The target is the bacterial large ribosomal subunit protein uL6.

Target sequence: MSRIGQQPVKIPEGVGINYHGLTLTVKGPLGELKQKIRSEIKLEIGQDEIKVIRKKNDKFSRSLHGLIRTLVANMITGVTQGYSKVLKLVGTGYRAEKQEQNLVLSLGFSHPVVVEPIKGIQFEVGDKETIKISGIDKALVGQVAAKIRQIRPPEPYKGKGVRYQDEEVRRKPGKAGKVGEGGSAGSN

Starting minibinder sequence: DRVERLFNEFVEELREIFPDEESFELAAQFLRDFKNDDDDDDDEDEDVADLRELFSVILEIFFGSQ

In silico complex, binder last:
């Protein structure tokens, strides 16, 4: 039997693991996550590590093994360190405010955009131009950040809109030297 | 060929349903790893069925009823 990845997922101190039936529960300082595990994958819960073991040596099981191992690692990181995304509002008069538990965005529409509380997500507003989205569920944090960005994505000329903190946004479509030369795109 | 075509269709669907790049790339990578897995005993009908199931598993994991 071939073992891909051969490195178990380590269990840091302060993390509790419970695996009954096919439901993995990961509990840490920041909260608790649960995940149903497909029966093609066996989890062996040790004292300080989790071994993710596929039952068969076929392509489906190898792919599923890699996916599940990544998800288990993400759950542990989520409940110990957490995940966050930072968005920046670019544009005159664009701002964010926290009103009670709602996130209220002024993005140049005829009305403010109200984002209601989302279970497992915390919004923090910095300098009215920065939104930090935090949570223990990596996928949920990413999805929420992406959906907020989609409310007013950055426009290509001045970059006005909602962008990720590390996103390259300013694009000017007038750079004619790049048109029609797709085969040499990697020459930088 | 059928596997390559189905993979491409699923990647396009993943782009539409995952608004964030990190979730999309994670899911697409596992479909790509399946497609590129060099197991010489696989047949095309089995690979097509397995790819469909893998896609369904990805959706269950990310969007399933919780």
């Amino acid at each position: 039997m071939s073992r891909i990845g051969q490195q178990p997922v380590k269990i840091p101190e302060g993390v509790g693991i419970n695996y009954h039936g096919l439901t993995l529960t990961v509990k840490g300082p920041l909260g608790e996550l649960k995940q149903k595990i497909r029966s093609e994958i066996k989890l062996e819960i040790g004292q300080d590590e989790i071994k993710v073991i596929r039952k068969k040596n076929d392509k489906f099981s190898r792919s599923l093994h890699g996916l599940i191992r990544t998800l288990v690692a993400n759950m542990i990181t989520g409940v110990t360190q957490g995940y966050s995304k930072v968005l920046k509002l670019v544009g005159t008069g664009y701002r964010a405010e926290k009103q009670e538990q709602n996130l209220v965005l002024s993005l140049g529409f005829s009305h403010p955009v109200v984002v209601e509380p989302i279970k497992g997500i915390q919004f923090e507003v910095g300098d009215k131009e920065t939104i930090k989205i935090s949570g223990i569920d990596k996928a949920l944090v990413g999805q929420v950040a992406a959906k907020i960005r989609q409310i007013r994505p950055p426009e290509p000329y001045k970059g006005k809109g909602v962008r990720y903190q590390d996103e390259e946004v300013r694009r000017k479509p007038g750079k004619a030297g790049k048109v029609g030369e797709g085969g040499s795109a990697g020459s930088n | 060929d059928r596997v390559e075509r189905l993979f491409n269709e699923f990647v396009e669907e993943l782009r539409e349903i995952f608004p964030d790049e990190e979730s999309f790339e994670l899911a697409a990578q596992f479909l790509r790893d399946f497609k590129n897995d060099d197991d010489d005993d696989d047949d095309e009908d089995e690979d097509v069925a397995d790819l469909r199931e893998l896609f369904s598993v990805i959706l269950e994991i990310f969007f399933g009823s919780q």

All structures and binding changes here were computed by a model that scores predicted interfaces, and none was measured.

## Mutant 1

F18W/S65F was superior to the starting design by the score and became the template. Both edits enlarged binder loop residues: W18 grazed target A146 and Y164 instead of Q143, while F65 brushed Q143, which serine had not reliably reached. Binder D20 also gained a salt bridge to target K85. The aromatic contacts were too light to explain the gain clearly.

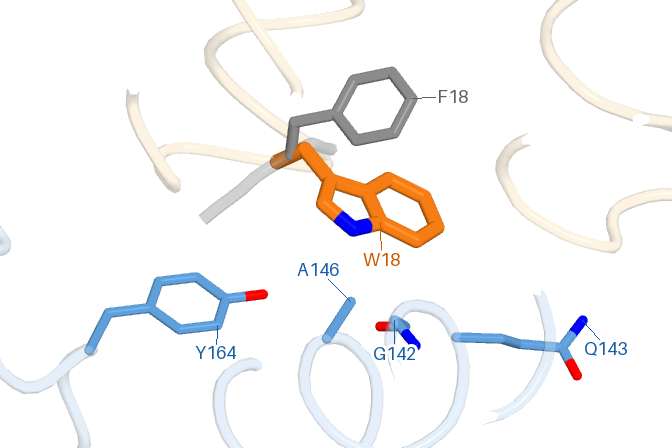
F18W near target Q143, A146 and Y164, with the old binder laid onto the new pose (old side chain gray, new orange, target residues blue). Here and below, any dashes link polar atoms that lie close in one sampled model; some don't hold up in repeat predictions, and the text doesn't count them.

## Mutant 2

D37N/D39S was predicted to weaken binding and was dropped. In this acidic binder loop, N37 formed hydrogen bonds to target K59 and R62 but lost the aspartate's salt bridge to R62, and S39 only skimmed K59. Neutral groups probably suited this positive patch less well than carboxylates.

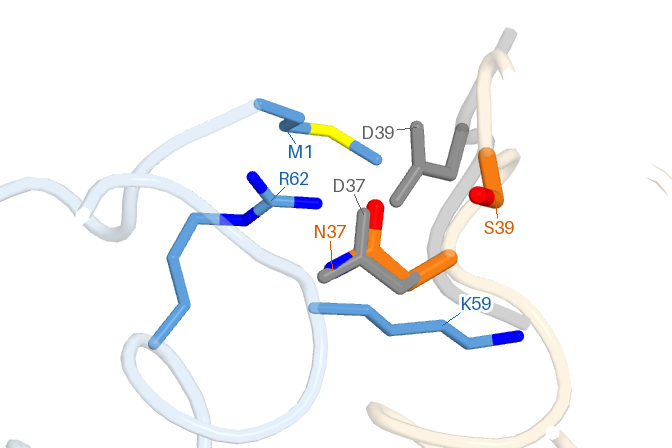
D37N/D39S beside target K59 and R62.

## Mutant 3

E22D/G64P was expected to help, so it became the template, retaining W18 and F65. In the binder's second helix, D22 formed a salt bridge to target K85, whereas E22 had no consistent partner in the previous template. P64 gave up glycine's backbone hydrogen bond to target Q143 for faint contact with A139 and Q143. The new bridge, a loop stiffened by proline, or both could account for the gain.

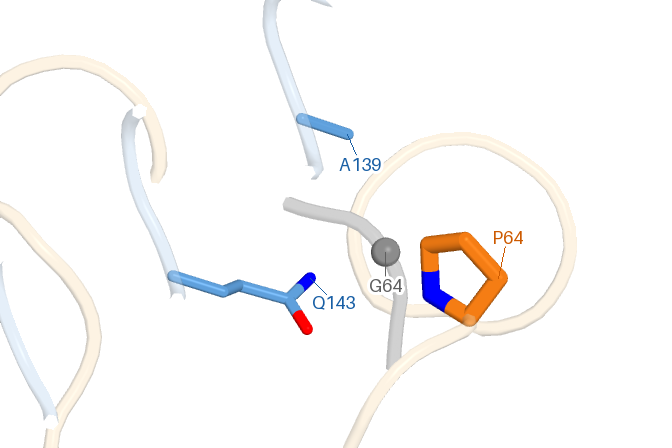
G64P near target A139 and Q143.

## Mutant 4

F30Y/F63M was far inferior by the score, and the template stood. F30, in the binder's second helix, had rested against target G66, L67 and T70. Tyrosine added hydrogen bonds to T70 and the G66 backbone, while loop residue 63 only grazed target Q143 either way. Burying a hydroxyl may have cost more than those bonds repaid, although F63M was not tested alone.

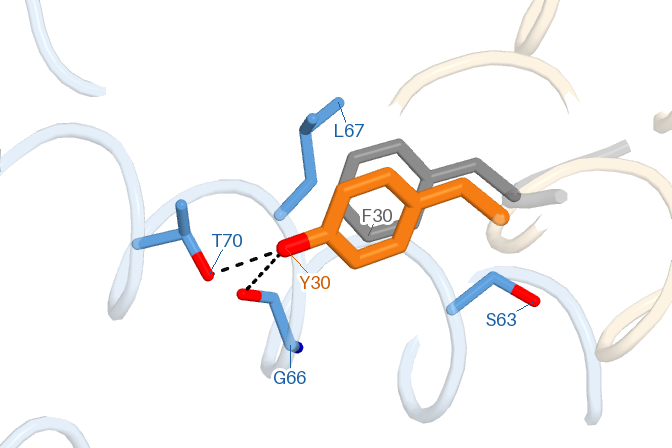
F30Y against target G66, L67 and T70.

## Mutant 5

E25S/I58M was expected to hurt and was not kept. Binder position 25 stayed clear of the target, and M58, in the third helix, met target L67 as isoleucine had. Several contacts elsewhere disappeared, including binder L26 with target T70, but the edited residues' own contacts did not explain the decline.

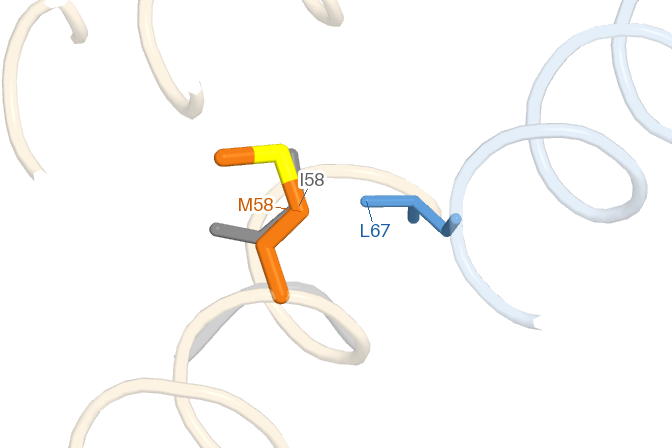
I58M next to target L67.

## Mutant 6

Predicted binding fell sharply with W18I/V57E, which was discarded. I18 lost the contact tryptophan made with target Q150 in the template. In the binder's third helix, V57 had nestled among target R38, L64 and L67; glutamate formed a salt bridge to R38 but left both leucines. The added charge pair apparently could not make up for the lost packing at the two sites.

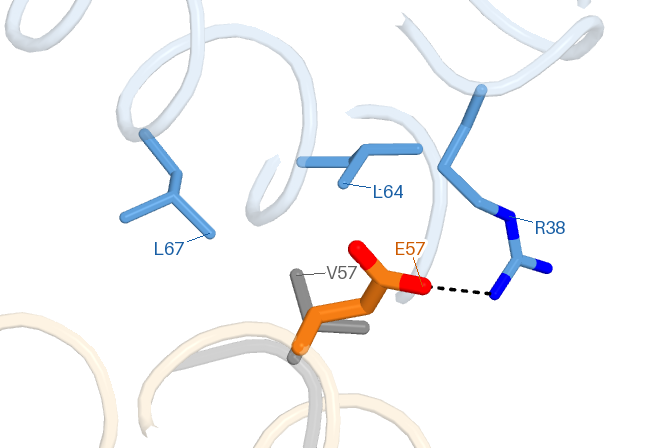
V57E with target R38, L64 and L67.

## Mutant 7

F34N/F65S was expected to hurt greatly and was rejected. In the template, F34 of the binder's second helix lay against target K59, while F65 covered target D137, A139, L140 and Q143. The mutant could not be placed reliably, so its contacts were unknown. Replacing two large rings with small polar groups plausibly removed too much nonpolar surface.

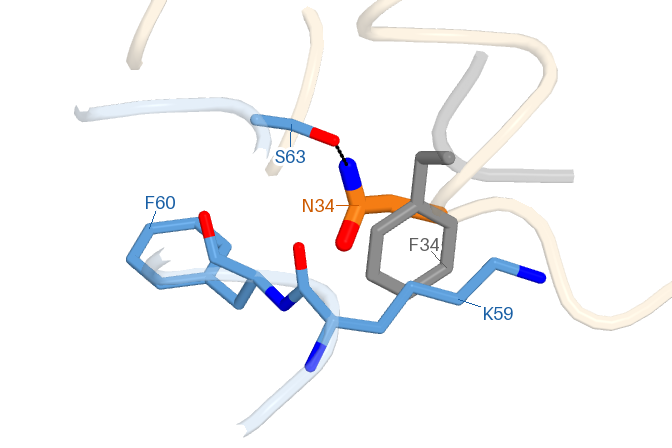
F34N near target K59, F60 and S63.

## Mutant 8

The score rated D22K/F30Q far inferior, leaving the template unchanged. K22 lost the salt bridge to target K85, as expected from reversing the charge. Q30 still met target G66 and L67 but no longer T70, and the whole binder shifted. Both polar replacements for F30 had now fared badly, though each came with another edit.

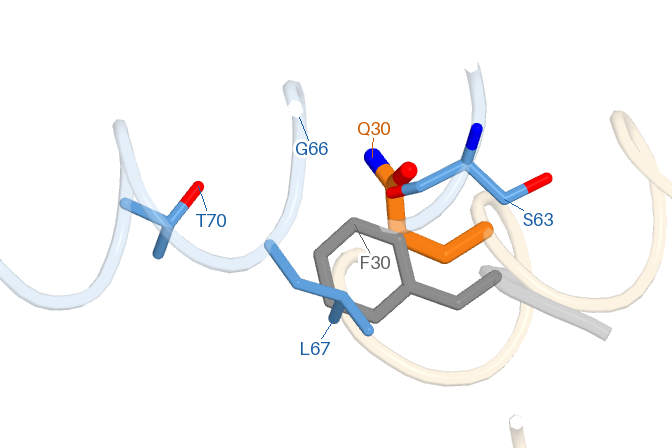
F30Q beside target G66, L67 and T70.

## Mutant 9

D22Y/D39S was predicted to weaken binding and was set aside. Y22 leaned on target K138 instead of pairing with K85. S39 left target K59 and exchanged the template's salt bridge to R62 for a hydrogen bond. As in mutant 2, removing two negative charges seemed a poor match for the basic target surface.

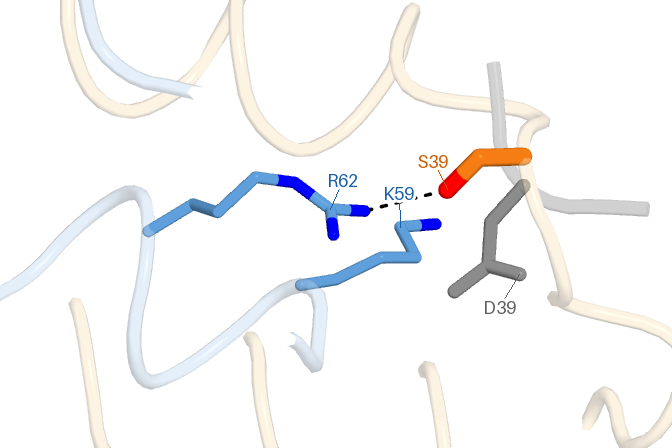
D39S near target K59 and R62.

## Mutant 10

D37E/F65L was about level with the template by the score and did not replace it. E37 preserved the salt bridge to target R62 and added a backbone hydrogen bond to K59. L65 stayed with target L140 and Q143, trading D137 and A139 for V144 and K147. Keeping the charge at one site and a hydrophobic group at the other was probably enough.

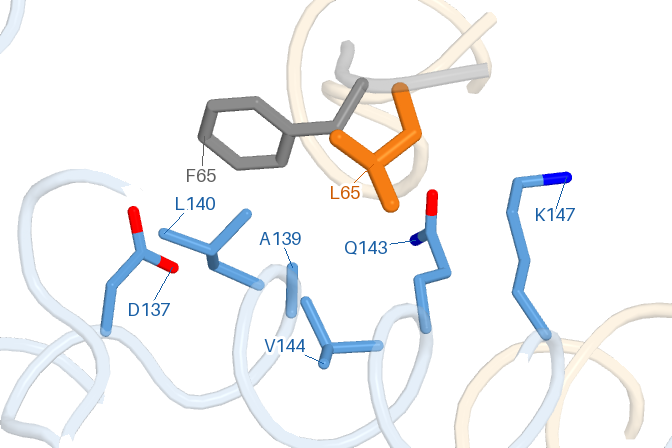
F65L among target D137, A139, L140, Q143, V144 and K147.

## Mutant 11

P19V/D37E was predicted to weaken binding substantially and was not carried forward. E37 made the same contacts as in mutant 10, so suspicion fell on P19V, unless F65L had masked a cost there. Proline had only brushed target A146, and valine brushed A146 and Y164. That difference explained little, but proline may have held the binder loop in shape.

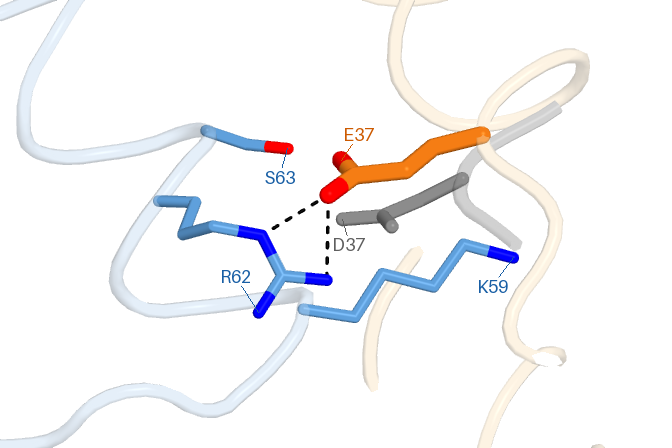
D37E beside target K59, R62 and S63.

## Mutant 12

F62Y/P64K proved inferior by the score, so the template remained. At the end of the binder's third helix, Y62 kept phenylalanine's contacts with target L67 and Q143, reached L71, and added hydrogen bonds to the backbone of both leucines. K64 left target A139 and Q143 and merely grazed Q35. A hydroxyl among leucines or a looser loop might have outweighed the new bonds.

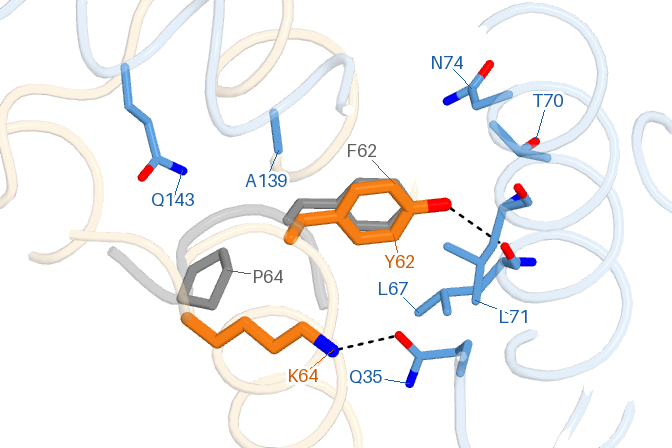
F62Y/P64K with target Q35, L67, L71, A139 and Q143.

## Mutant 13

A large loss of binding was predicted for F34D/Q66Y, which was rejected. In the template, F34 met target K59, and the backbone of the binder's terminal Q66 bonded to target Q143. The mutant gave no trustworthy placement, and hence no contacts to compare. Together with mutant 7, this suggested that position 34 needed nonpolar bulk, even beside a lysine, though neither mutant isolated it.

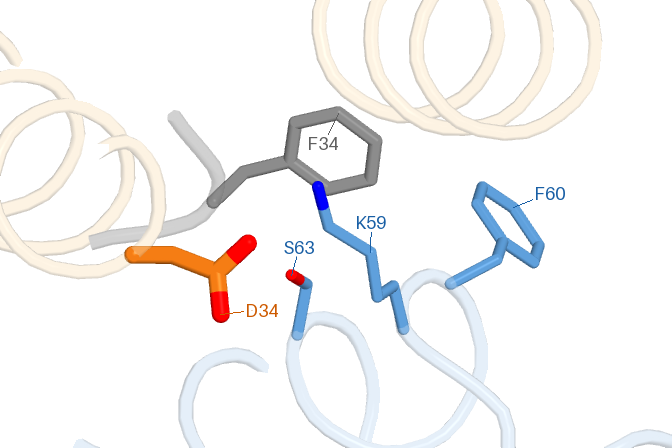
F34D near target K59, F60 and S63, with the mutant laid onto the earlier design's pose.

## Mutant 14

D47F/E53A was expected to hurt considerably and was dropped. Both edits lay in the binder's third helix. F47 still touched target K59 and A53 still touched target F60, but the salt bridges to K59 and R38 were gone. New nonpolar contacts elsewhere, such as binder F34 with target F60, apparently did not compensate.

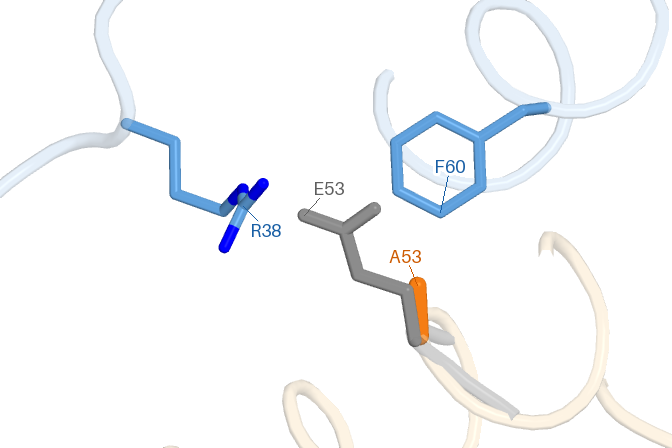
E53A near target R38 and F60.

## Mutant 15

D42E/F62L was inferior by the score and was not adopted. In the binder's acidic loop, E42 swapped a salt bridge to target K59 for a hydrogen bond to its backbone and came close to the like charge of target D58. L62 retained phenylalanine's contacts with target L67 and Q143. The longer acid may have been poorly placed, though the smaller side chain at 62 could also have contributed.

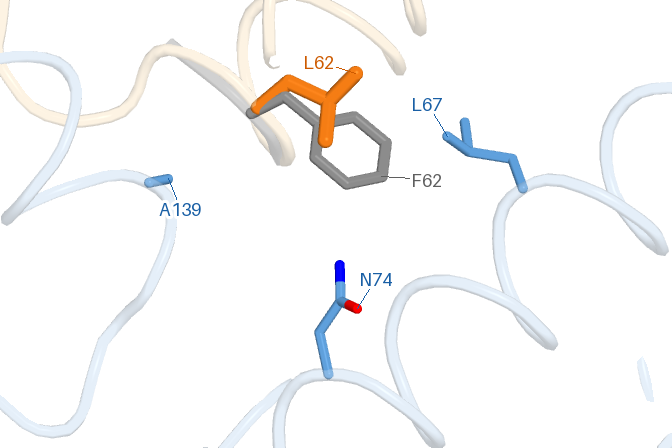
F62L near target L67, N74 and A139.

## What the predictions favor

The best design was mutant 3, carrying F18W/E22D/G64P/S65F. It was far superior to the start by the score, with a confidently predicted interface.

Final sequence: DRVERLFNEFVEELREIWPDEDSFELAAQFLRDFKNDDDDDDDEDEDVADLRELFSVILEIFFPFQ

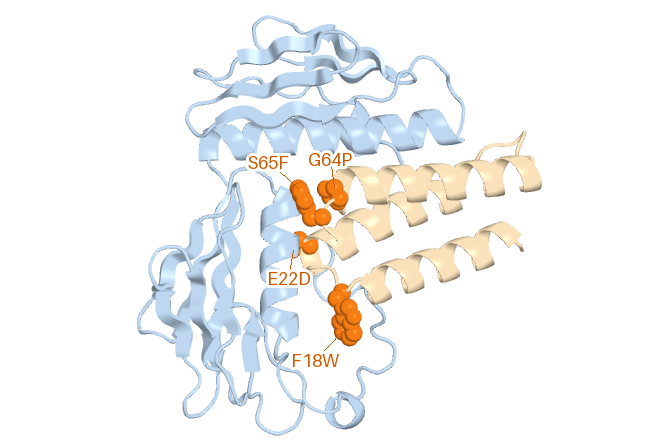
The whole final complex, with the target pale blue, the binder pale orange and side chains that differ from the start as orange spheres.

Since edits came in pairs, preferences at single positions remain inferences. The predictions favor a nonpolar face against the target helix bearing K59, L67 and T70, supplied by binder F30, F34, V57, I58 and F62. A hydrophobic side chain at binder 65, phenylalanine or leucine, suits the neighboring helix around target L140 and Q143, with binder W18 reaching target Q150.

Around this core, the predictions favor acids: binder D37, D39, D42 and D47 toward target K59 and R62, binder E53 toward target R38, and binder D22 toward target K85. Glutamate appears acceptable at 37 but doubtful at 42. They disfavor neutralizing or reversing these charges, replacing the binder's prolines at 19 and 64, and putting polar groups into the nonpolar face, even where that adds a hydrogen bond or salt bridge.